Target: HIT domain-containing protein from unclassified candidate division Zixibacteria.

Target sequence: MSCIFCGIIKREKPAKIHFEDDTLIVFADILPRAALHLLICPKSHFLTLLDTPDEILLAILDRARTIARELGIEDNFRLVLNNGAKSGQIVEHLHFHFMSNAPHLESSSRR

Starting binder: SLSYEEYYEELEEEAKIARKAIDEVLEEYRELVEEAEYFDEEDIQEAAEELKEIVVKRLREKYGIKEISDLERLYVFLVIYYELRDVAESR

Modelled complex:
């Protein structure tokens, strides 16, 4: 079964990419639930927190801090992991939701 | 390659048609939607999957949308999923 996020990583499916390095890709959620709603995903296909090496998790957390600092929302964001289908993981590729409703983000209504 | 803005504009137009179809299907299945008050997460996802397939069929047959991509299917699923989840959380 093909993974939509792997398809985005391979550029086979479109997404608004906000950051990418050798390890991670960050792109806008297709149905945003906040003024800013980004997905922070490893490029390697790990399923859940339990499958993911520590160094990848640290890279994700470091990326979240960097996003927060760059946007001036260090004290005004949520970082959410729905771990497992029964907890609301819809796409079976590890991803953290980075979300914020900070007022200055309203000008970024485009996805 | 397709820019995000160009992709989003296409998705927005299809999303308007899809939202109309979703509203029609949710009204036709109002009893199921109301039962979501008692659903757990698995029930919500199963119902959203079933209703999504009905919406996809409606888009093809009533609205003439012949090709519906994996991303468009995910979008439809998510709209329905959050509608049902909001019902479940409202008690």
């Amino acid at each position: 079964m093909s993974c939509i996020f792997c398809g985005i990583i391979k550029r086979e499916k479109p997404a608004k990419i906000h950051f990418e390095d050798d390890t991670l890709i960050v792109f806008a959620d297709i149905l945003p639930r906040a003024a800013l709603h980004l997905l922070i995903c490893p490029k390697s296909h790990f399923l859940t927190l339990l499958d993911t090496p520590d160094e990848i998790l640290l890279a994700i957390l470091d990326r979240a801090r960097t996003i927060a600092r760059e946007l001036g929302i260090e004290d005004n964001f949520r970082l959410v992991l729905n771990n497992g289908a029964k907890s609301g993981q819809i796409v079976e590729h590890l991803h953290f939701h980075f979300m914020s409703n900070a007022p200055h983000l309203e000008s970024s209504s485009r996805r | 390659s397709l820019s995000y803005e160009e992709y989003y504009e296409e998705l927005e137009e299809e999303a308007k048609i899809a939202r109309k179809a979703i509203d029609e299907v949710l009204e036709e299945y109002r009893e199921l939607v109301e039962e979501a008050e008692y659903f757990d997460e698995e029930d919500i996802q199963e119902a959203a999957e079933e209703l999504k397939e009905i919406v996809v069929k409606r888009l093809r047959e009533k609205y003439g949308i012949k090709e519906i991509s994996d991303l468009e299917r995910l979008y439809v699923f998510l709209v329905i999923y959050y509608e049902l989840r909001d019902v479940a959380e409202s008690r």

No binding measurements were used here; every structure and outcome is a computed prediction.

## Mutant 1: position 75

The binder replacement p.Tyr75Met changed a helix 3 residue that lay against target Ile30. The mutant was predicted to bind worse, and the starting design remained the current lead. Met75 touched target Ile30 and Leu31, but binder Glu42 lost its salt bridge to target Lys86. A flexible chain may have supported this surface less well than a rigid ring.

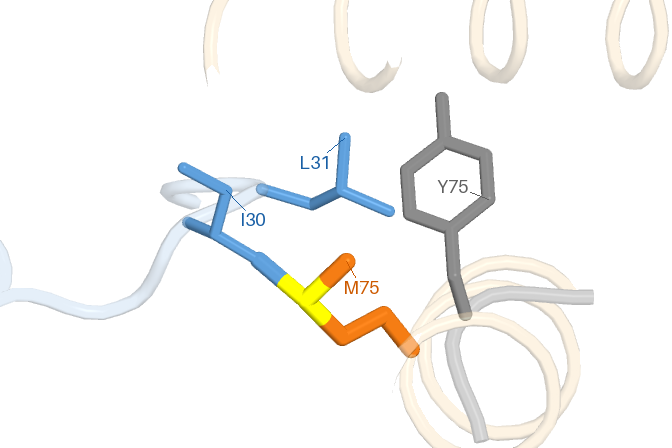
The p.Tyr75Met site beside target Ile30 and Leu31, with the old side chain gray, the new one orange and target residues blue. The close-ups each come from a single predicted structure, whose polar contacts are dashed; the text goes by what most predictions agree on, which may be fewer bonds.

## Mutant 2: positions 4 and 71

p.Tyr4His altered a helix 1 contact with target Ala15, and p.Leu71Arg a helix 3 contact with target Pro14 and Ile30. The modelled interaction got far weaker. No reliable binding arrangement emerged, perhaps because arginine brought charge into a nonpolar patch.

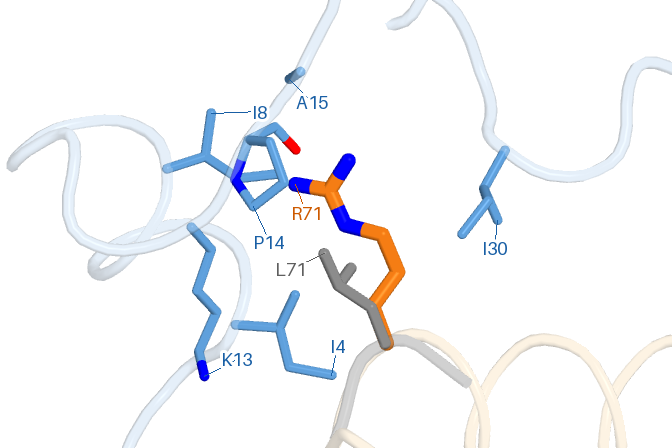
p.Leu71Arg overlaid on the earlier pose, with target Ile4, Lys13, Pro14 and Ile30.

## Mutant 3: positions 4, 70 and 71

This mutant combined p.Tyr4Leu, p.Asp70Leu and p.Leu71Val. The original residues met target Ala15, Ile4 and Lys13, and Pro14 and Ile30, respectively. The predicted effect was strongly negative. The binder could not be placed with confidence; removing Asp70's salt bridge to target Lys13 possibly contributed.

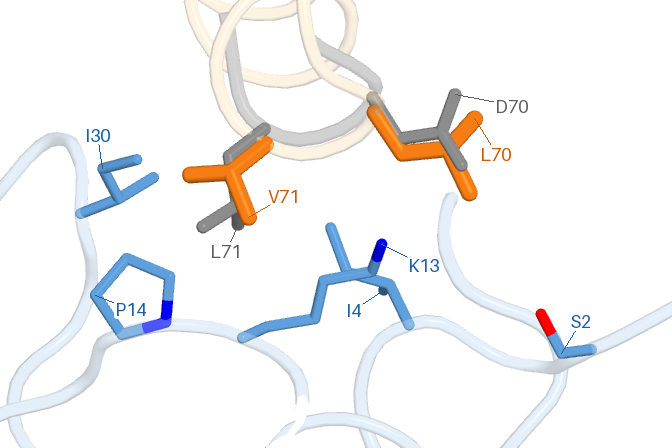
p.Leu71Val and p.Asp70Leu near target Ile4, Lys13, Pro14 and Ile30.

## Mutant 4: positions 77 and 86

In helix 3, p.Phe77Leu replaced a ring resting on target Ile90, and p.Asp86Gln an acid grazing target Arg33. The pair was predicted to be harmless, without displacing the lead. Leu77 only brushed target Ile90 and Gln86 made no lasting contact, suggesting that neither original side chain was essential.

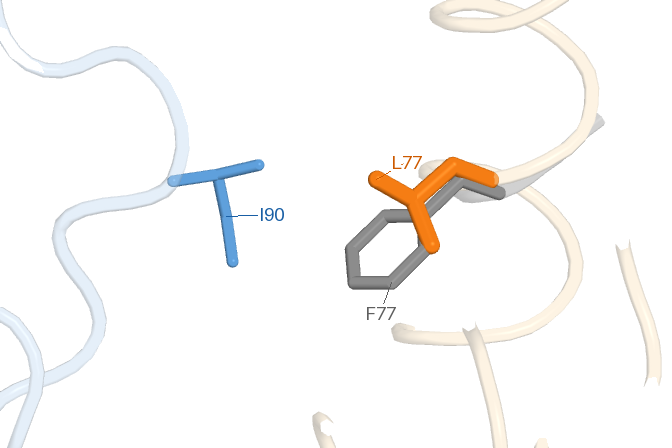
p.Phe77Leu beside target Ile90.

## Mutant 5: positions 4, 75 and 81

p.Tyr4Asp, p.Tyr75Met and p.Tyr81Val removed rings touching target Ala15, Ile30 and Ile90, respectively. The set was expected to reduce affinity. Met75 and Val81 kept their partners, but Asp4 disengaged and the binder shifted, its Tyr8 reaching target Ala15. The rings may have helped set its orientation.

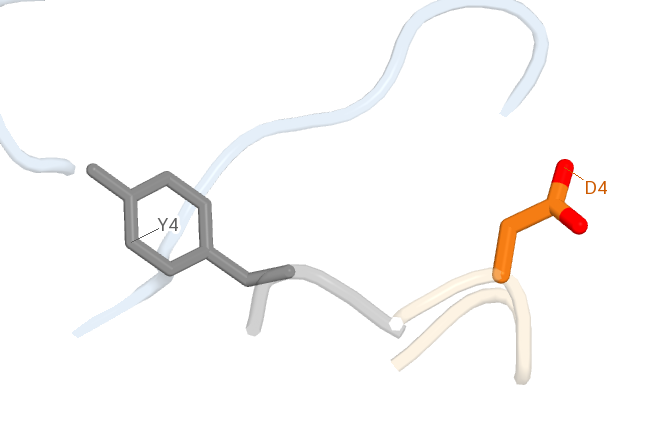
p.Tyr4Asp, with the old binder overlaid on the new pose and no target residue close enough to draw.

## Mutant 6: positions 41, 81 and 86

p.Glu41Tyr changed a helix 2 neighbor of target Lys86, while p.Tyr81Met and p.Asp86Glu changed residues touching target Ile90 and, lightly, Arg33. This mutant was predicted to bind much worse. Without a dependable model of the complex, the cause stayed unclear.

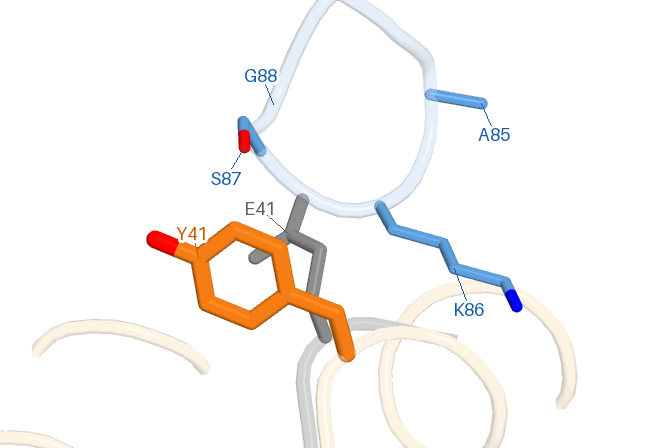
p.Glu41Tyr by target Ala85, Lys86, Ser87 and Gly88.

## Mutant 7: position 82

p.Tyr82Gln replaced a helix 3 ring spanning target Leu31 and Arg33. It was predicted to be harmful. Gln82 reached only the arginine, so the smaller, polar side chain probably gave up useful hydrophobic contact with the leucine.

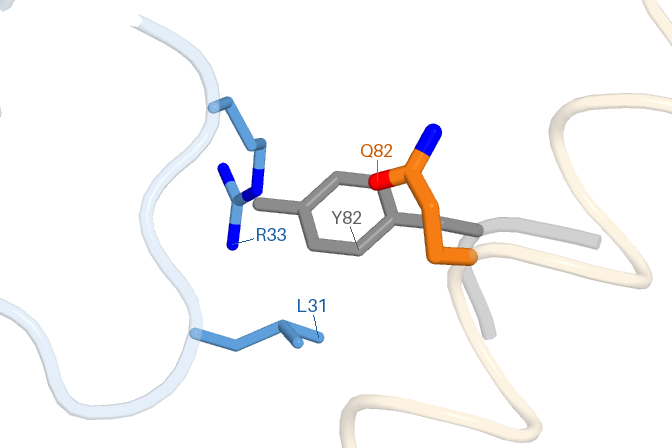
p.Tyr82Gln with target Leu31 and Arg33.

## Mutant 8: position 78

p.Leu78Lys put a positive charge in helix 3, where leucine had touched target Leu31 and Ile90. The modelled interaction got stronger, and this mutant became the current lead. Lys78 left target Ile90, lay along Ile30 and Leu31, and formed a salt bridge with target Asp29. Lysine likely suited the site because its hydrocarbon stem covered nonpolar surface while its tip reached an acid.

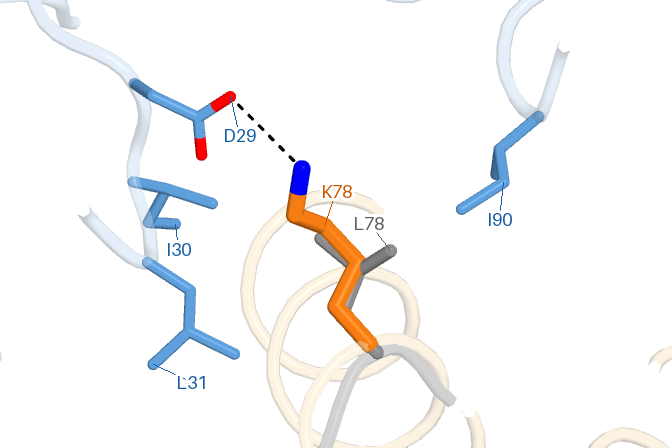
p.Leu78Lys among target Asp29, Ile30, Leu31 and Ile90.

## Mutant 9: positions 41, 70 and 84

The lead received p.Glu41Ser, p.Asp70Tyr and p.Leu84Phe. Glu41 had touched target Lys86 and Gly88, Asp70 target Ile4 and Lys13, and Leu84 no target residue consistently. Affinity was expected to fall sharply. The binding geometry was uncertain, though tyrosine could not have kept the salt bridge to target Lys13, a possible cost.

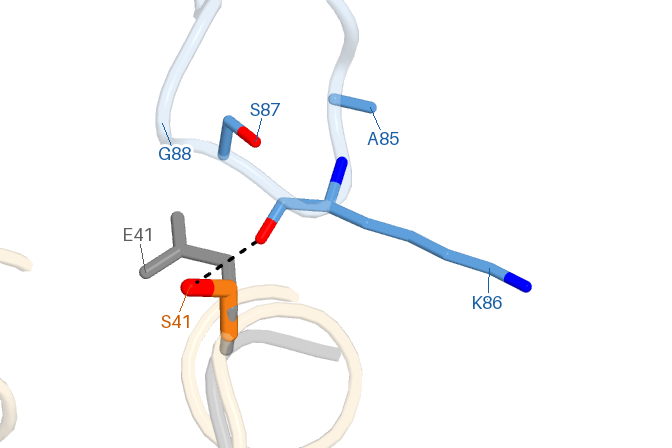
p.Glu41Ser by target Ala85, Lys86, Ser87 and Gly88.

## Mutant 10: positions 71 and 78

p.Leu71Arg and p.Lys78Arg changed the leucine against target Pro14 and Ile30 and the lysine paired with target Asp29. Together they were predicted to be very harmful. No trustworthy placement resulted. Arg78 preserved the charge, so Arg71, shared with mutant 2, seemed the likelier cause.

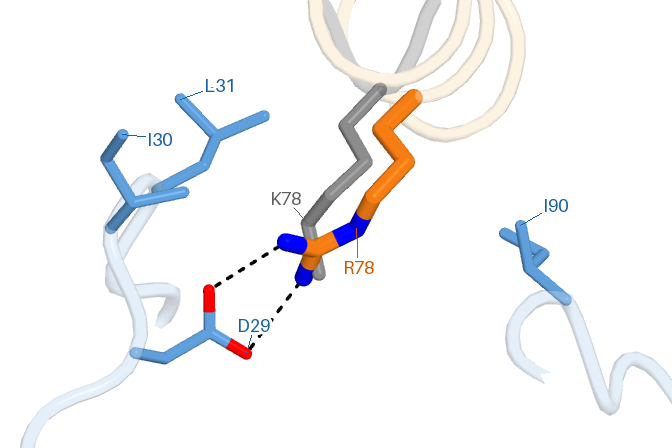
p.Lys78Arg among target Asp29, Ile30, Leu31 and Ile90.

## Mutant 11: positions 71, 79 and 81

p.Leu71Phe, p.Val79Met and p.Tyr81Lys altered contacts with target Pro14 and Ile30, Leu31, and Ile90, respectively. Binding was predicted to be far worse. The model settled on no clear complex; crowding by the larger side chains or charge beside target Ile90 could have been responsible.

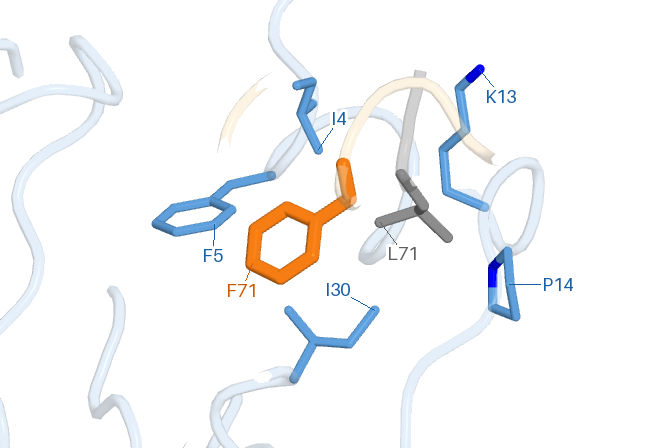
p.Leu71Phe near target Ile4, Phe5, Lys13, Pro14 and Ile30.

## Mutant 12: positions 70, 74 and 78

p.Asp70Lys and p.Lys78Arg changed the salt-bridge partners of target Lys13 and Asp29, and p.Leu74Phe enlarged a residue against target Ile4 and Val91. The modelled interaction got much weaker. New contacts could not be assigned, but repulsion between binder Lys70 and target Lys13 was one plausible factor.

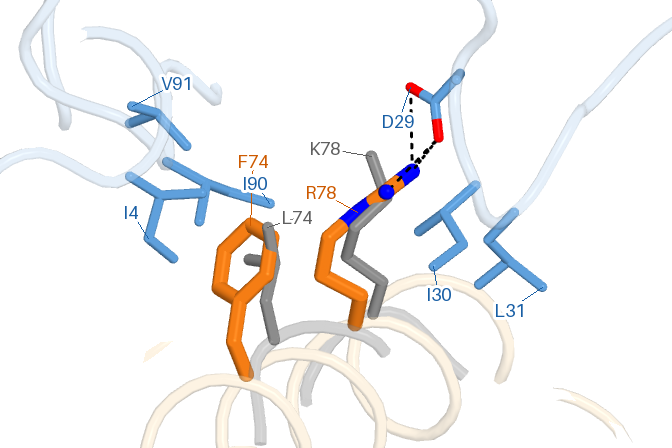
p.Lys78Arg and p.Leu74Phe with target Ile4, Asp29, Ile30, Leu31, Ile90 and Val91.

## Mutant 13: positions 7 and 15

In helix 1, p.Tyr7Glu replaced a ring on target Pro14, and p.Ala15Lys lengthened a residue with no stable target contact. The pair was expected to enhance affinity greatly and joined Lys78 in the current lead. Glu7 still touched target Pro14, while Lys15 lay against target Ile30 and hydrogen-bonded to its backbone. Binder Tyr4 gained contact with target Arg11 and a hydrogen bond to the backbone of target Ala15, and binder Tyr8 reached target Pro14. Helix 1 apparently sat more snugly, though neither replacement was tested alone.

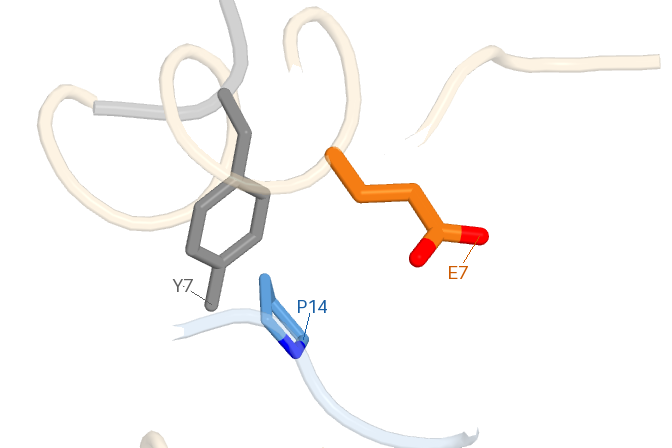
p.Tyr7Glu beside target Pro14.

## Mutant 14: positions 72, 78 and 79

This mutant carried p.Glu72Leu, p.Lys78Leu and p.Val79Ala in helix 3. Glu72 had no regular target partner, Lys78 had met target Asp29, Ile30 and Leu31, and Val79 target Leu31. The predicted effect was positive, and all three entered the current lead. Leu78 gave up the salt bridge and returned to target Ile90, as did binder Gln45. Ala79 only skimmed target Leu31, and Leu72 stayed off the interface. These contacts did not clearly explain the gain.

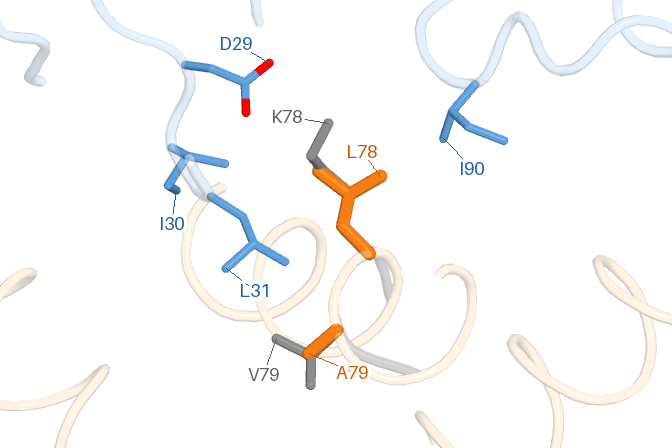
p.Lys78Leu and p.Val79Ala with target Asp29, Ile30, Leu31 and Ile90.

## Mutant 15: positions 42 and 71

p.Glu42Gln changed a helix 2 residue by then free of the target, and p.Leu71Phe one nestled among target Ile4, Lys13, Pro14 and Ile30. The mutant was predicted to bind far worse. Gln42 remained unengaged, while Phe71 kept those neighbors and added target Ile8. Despite the extra contact, the ring may have fitted poorly in a space suited to leucine.

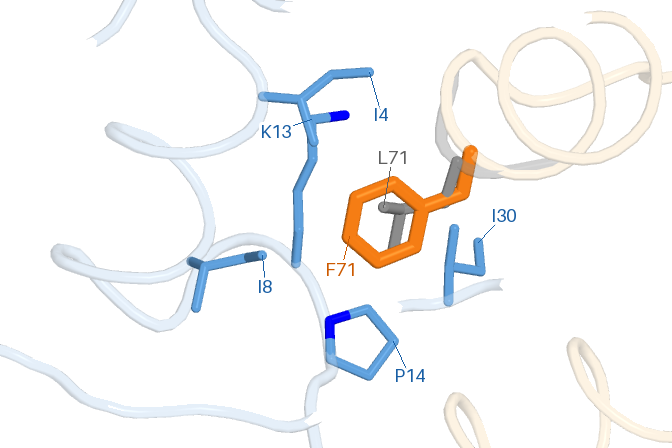
p.Leu71Phe among target Ile4, Ile8, Lys13, Pro14 and Ile30.

## Mutant 16: positions 13 and 37

p.Glu13Arg and p.Glu37Lys reversed two helix 1 charges lacking persistent target contacts. Predicted binding was about the same, and the lead was kept. Both new residues stayed off the interface, which probably explained the tolerance, although binder Glu42 gained a salt bridge to target Lys86.

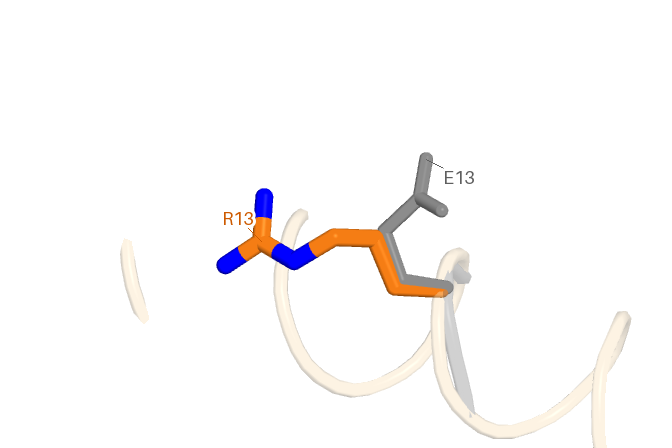
p.Glu13Arg, with no target residue near enough to show.

## Mutant 17: positions 45, 78 and 82

p.Gln45Phe, p.Leu78Val and p.Tyr82Glu came together. Gln45 in helix 2 had hydrogen-bonded to the backbone of target Ala85 and, like Leu78, touched target Ile90; Tyr82 had covered target Leu31 and Arg33. The set was expected to reduce affinity. Phe45 lost both contacts, Val78 touched target Leu31 and Ile90, and Glu82 left target Leu31 but formed a salt bridge with Arg33. That ion pair apparently did not offset the losses.

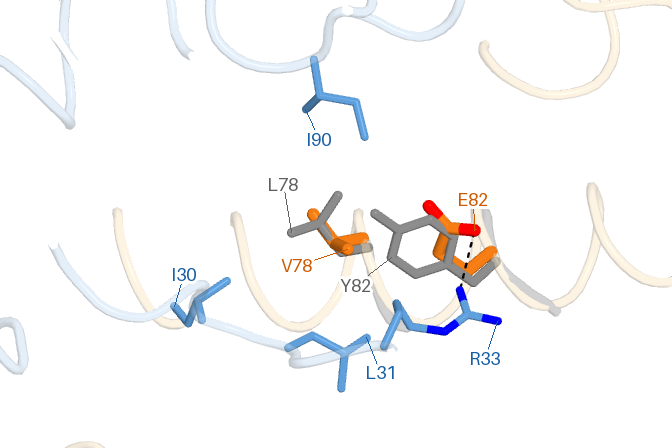
p.Leu78Val and p.Tyr82Glu with target Ile30, Leu31, Arg33 and Ile90.

## Mutant 18: positions 47 and 70

p.Ala47Val altered a helix 2 residue outside the interface, and p.Asp70Glu lengthened the acid beside target Ile4 and Lys13. The pair was predicted to be harmless but was not carried forward. Glu70 kept both partners and the salt bridge, suggesting that charge mattered more than length.

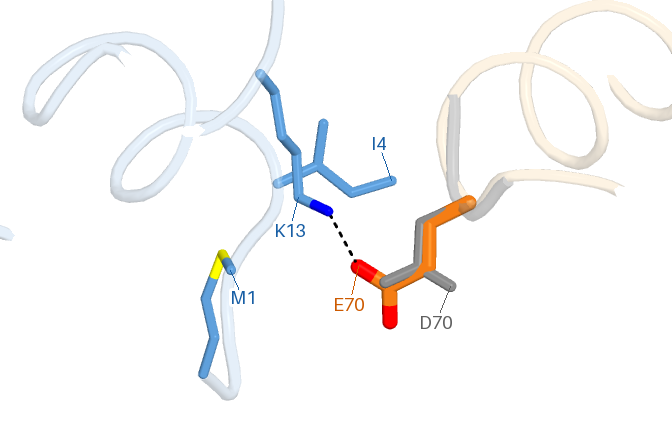
p.Asp70Glu near target Met1, Ile4 and Lys13.

## Overall lead

Mutant 14 was the best design and was predicted to bind far better than the start. It carried p.Tyr7Glu, p.Ala15Lys, p.Glu72Leu and p.Val79Ala, with position 78 back at leucine.

Final binder: SLSYEEEYEELEEEKKIARKAIDEVLEEYRELVEEAEYFDEEDIQEAAEELKEIVVKRLREKYGIKEISDLLRLYVFLAIYYELRDVAESR

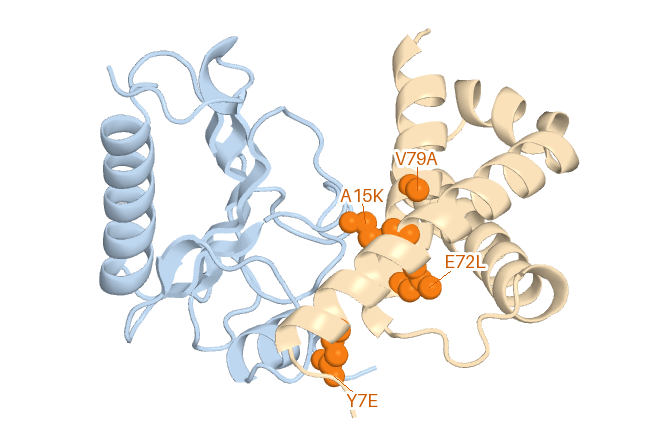
The final complex, with the target pale blue, the binder pale orange and side chains that differ from the start as orange spheres.

## What the predictions favored

The predictions favored a nonpolar helix 3 face against target Ile4, Pro14, Ile30, Leu31, Ile90 and Val91. The binder supplied leucines at 71, 74 and 78 and rings at 75, 77, 81 and 82. Single replacements supported tyrosine at 75 and 82, whereas 77 tolerated leucine and 78 also suited a lysine reaching target Asp29.

Around that face, they favored an acid at binder position 70 for target Lys13, and side chains able to hydrogen-bond to the target's loop backbones: binder Tyr4, Lys15 (introduced with Glu7) and Gln45.

The clearest things to avoid were replacing binder Leu71 and removing the negative charge at 70. Every such mutant was predicted to bind far worse, as were both that replaced binder Glu41 beside target Lys86, although all of them carried other replacements too.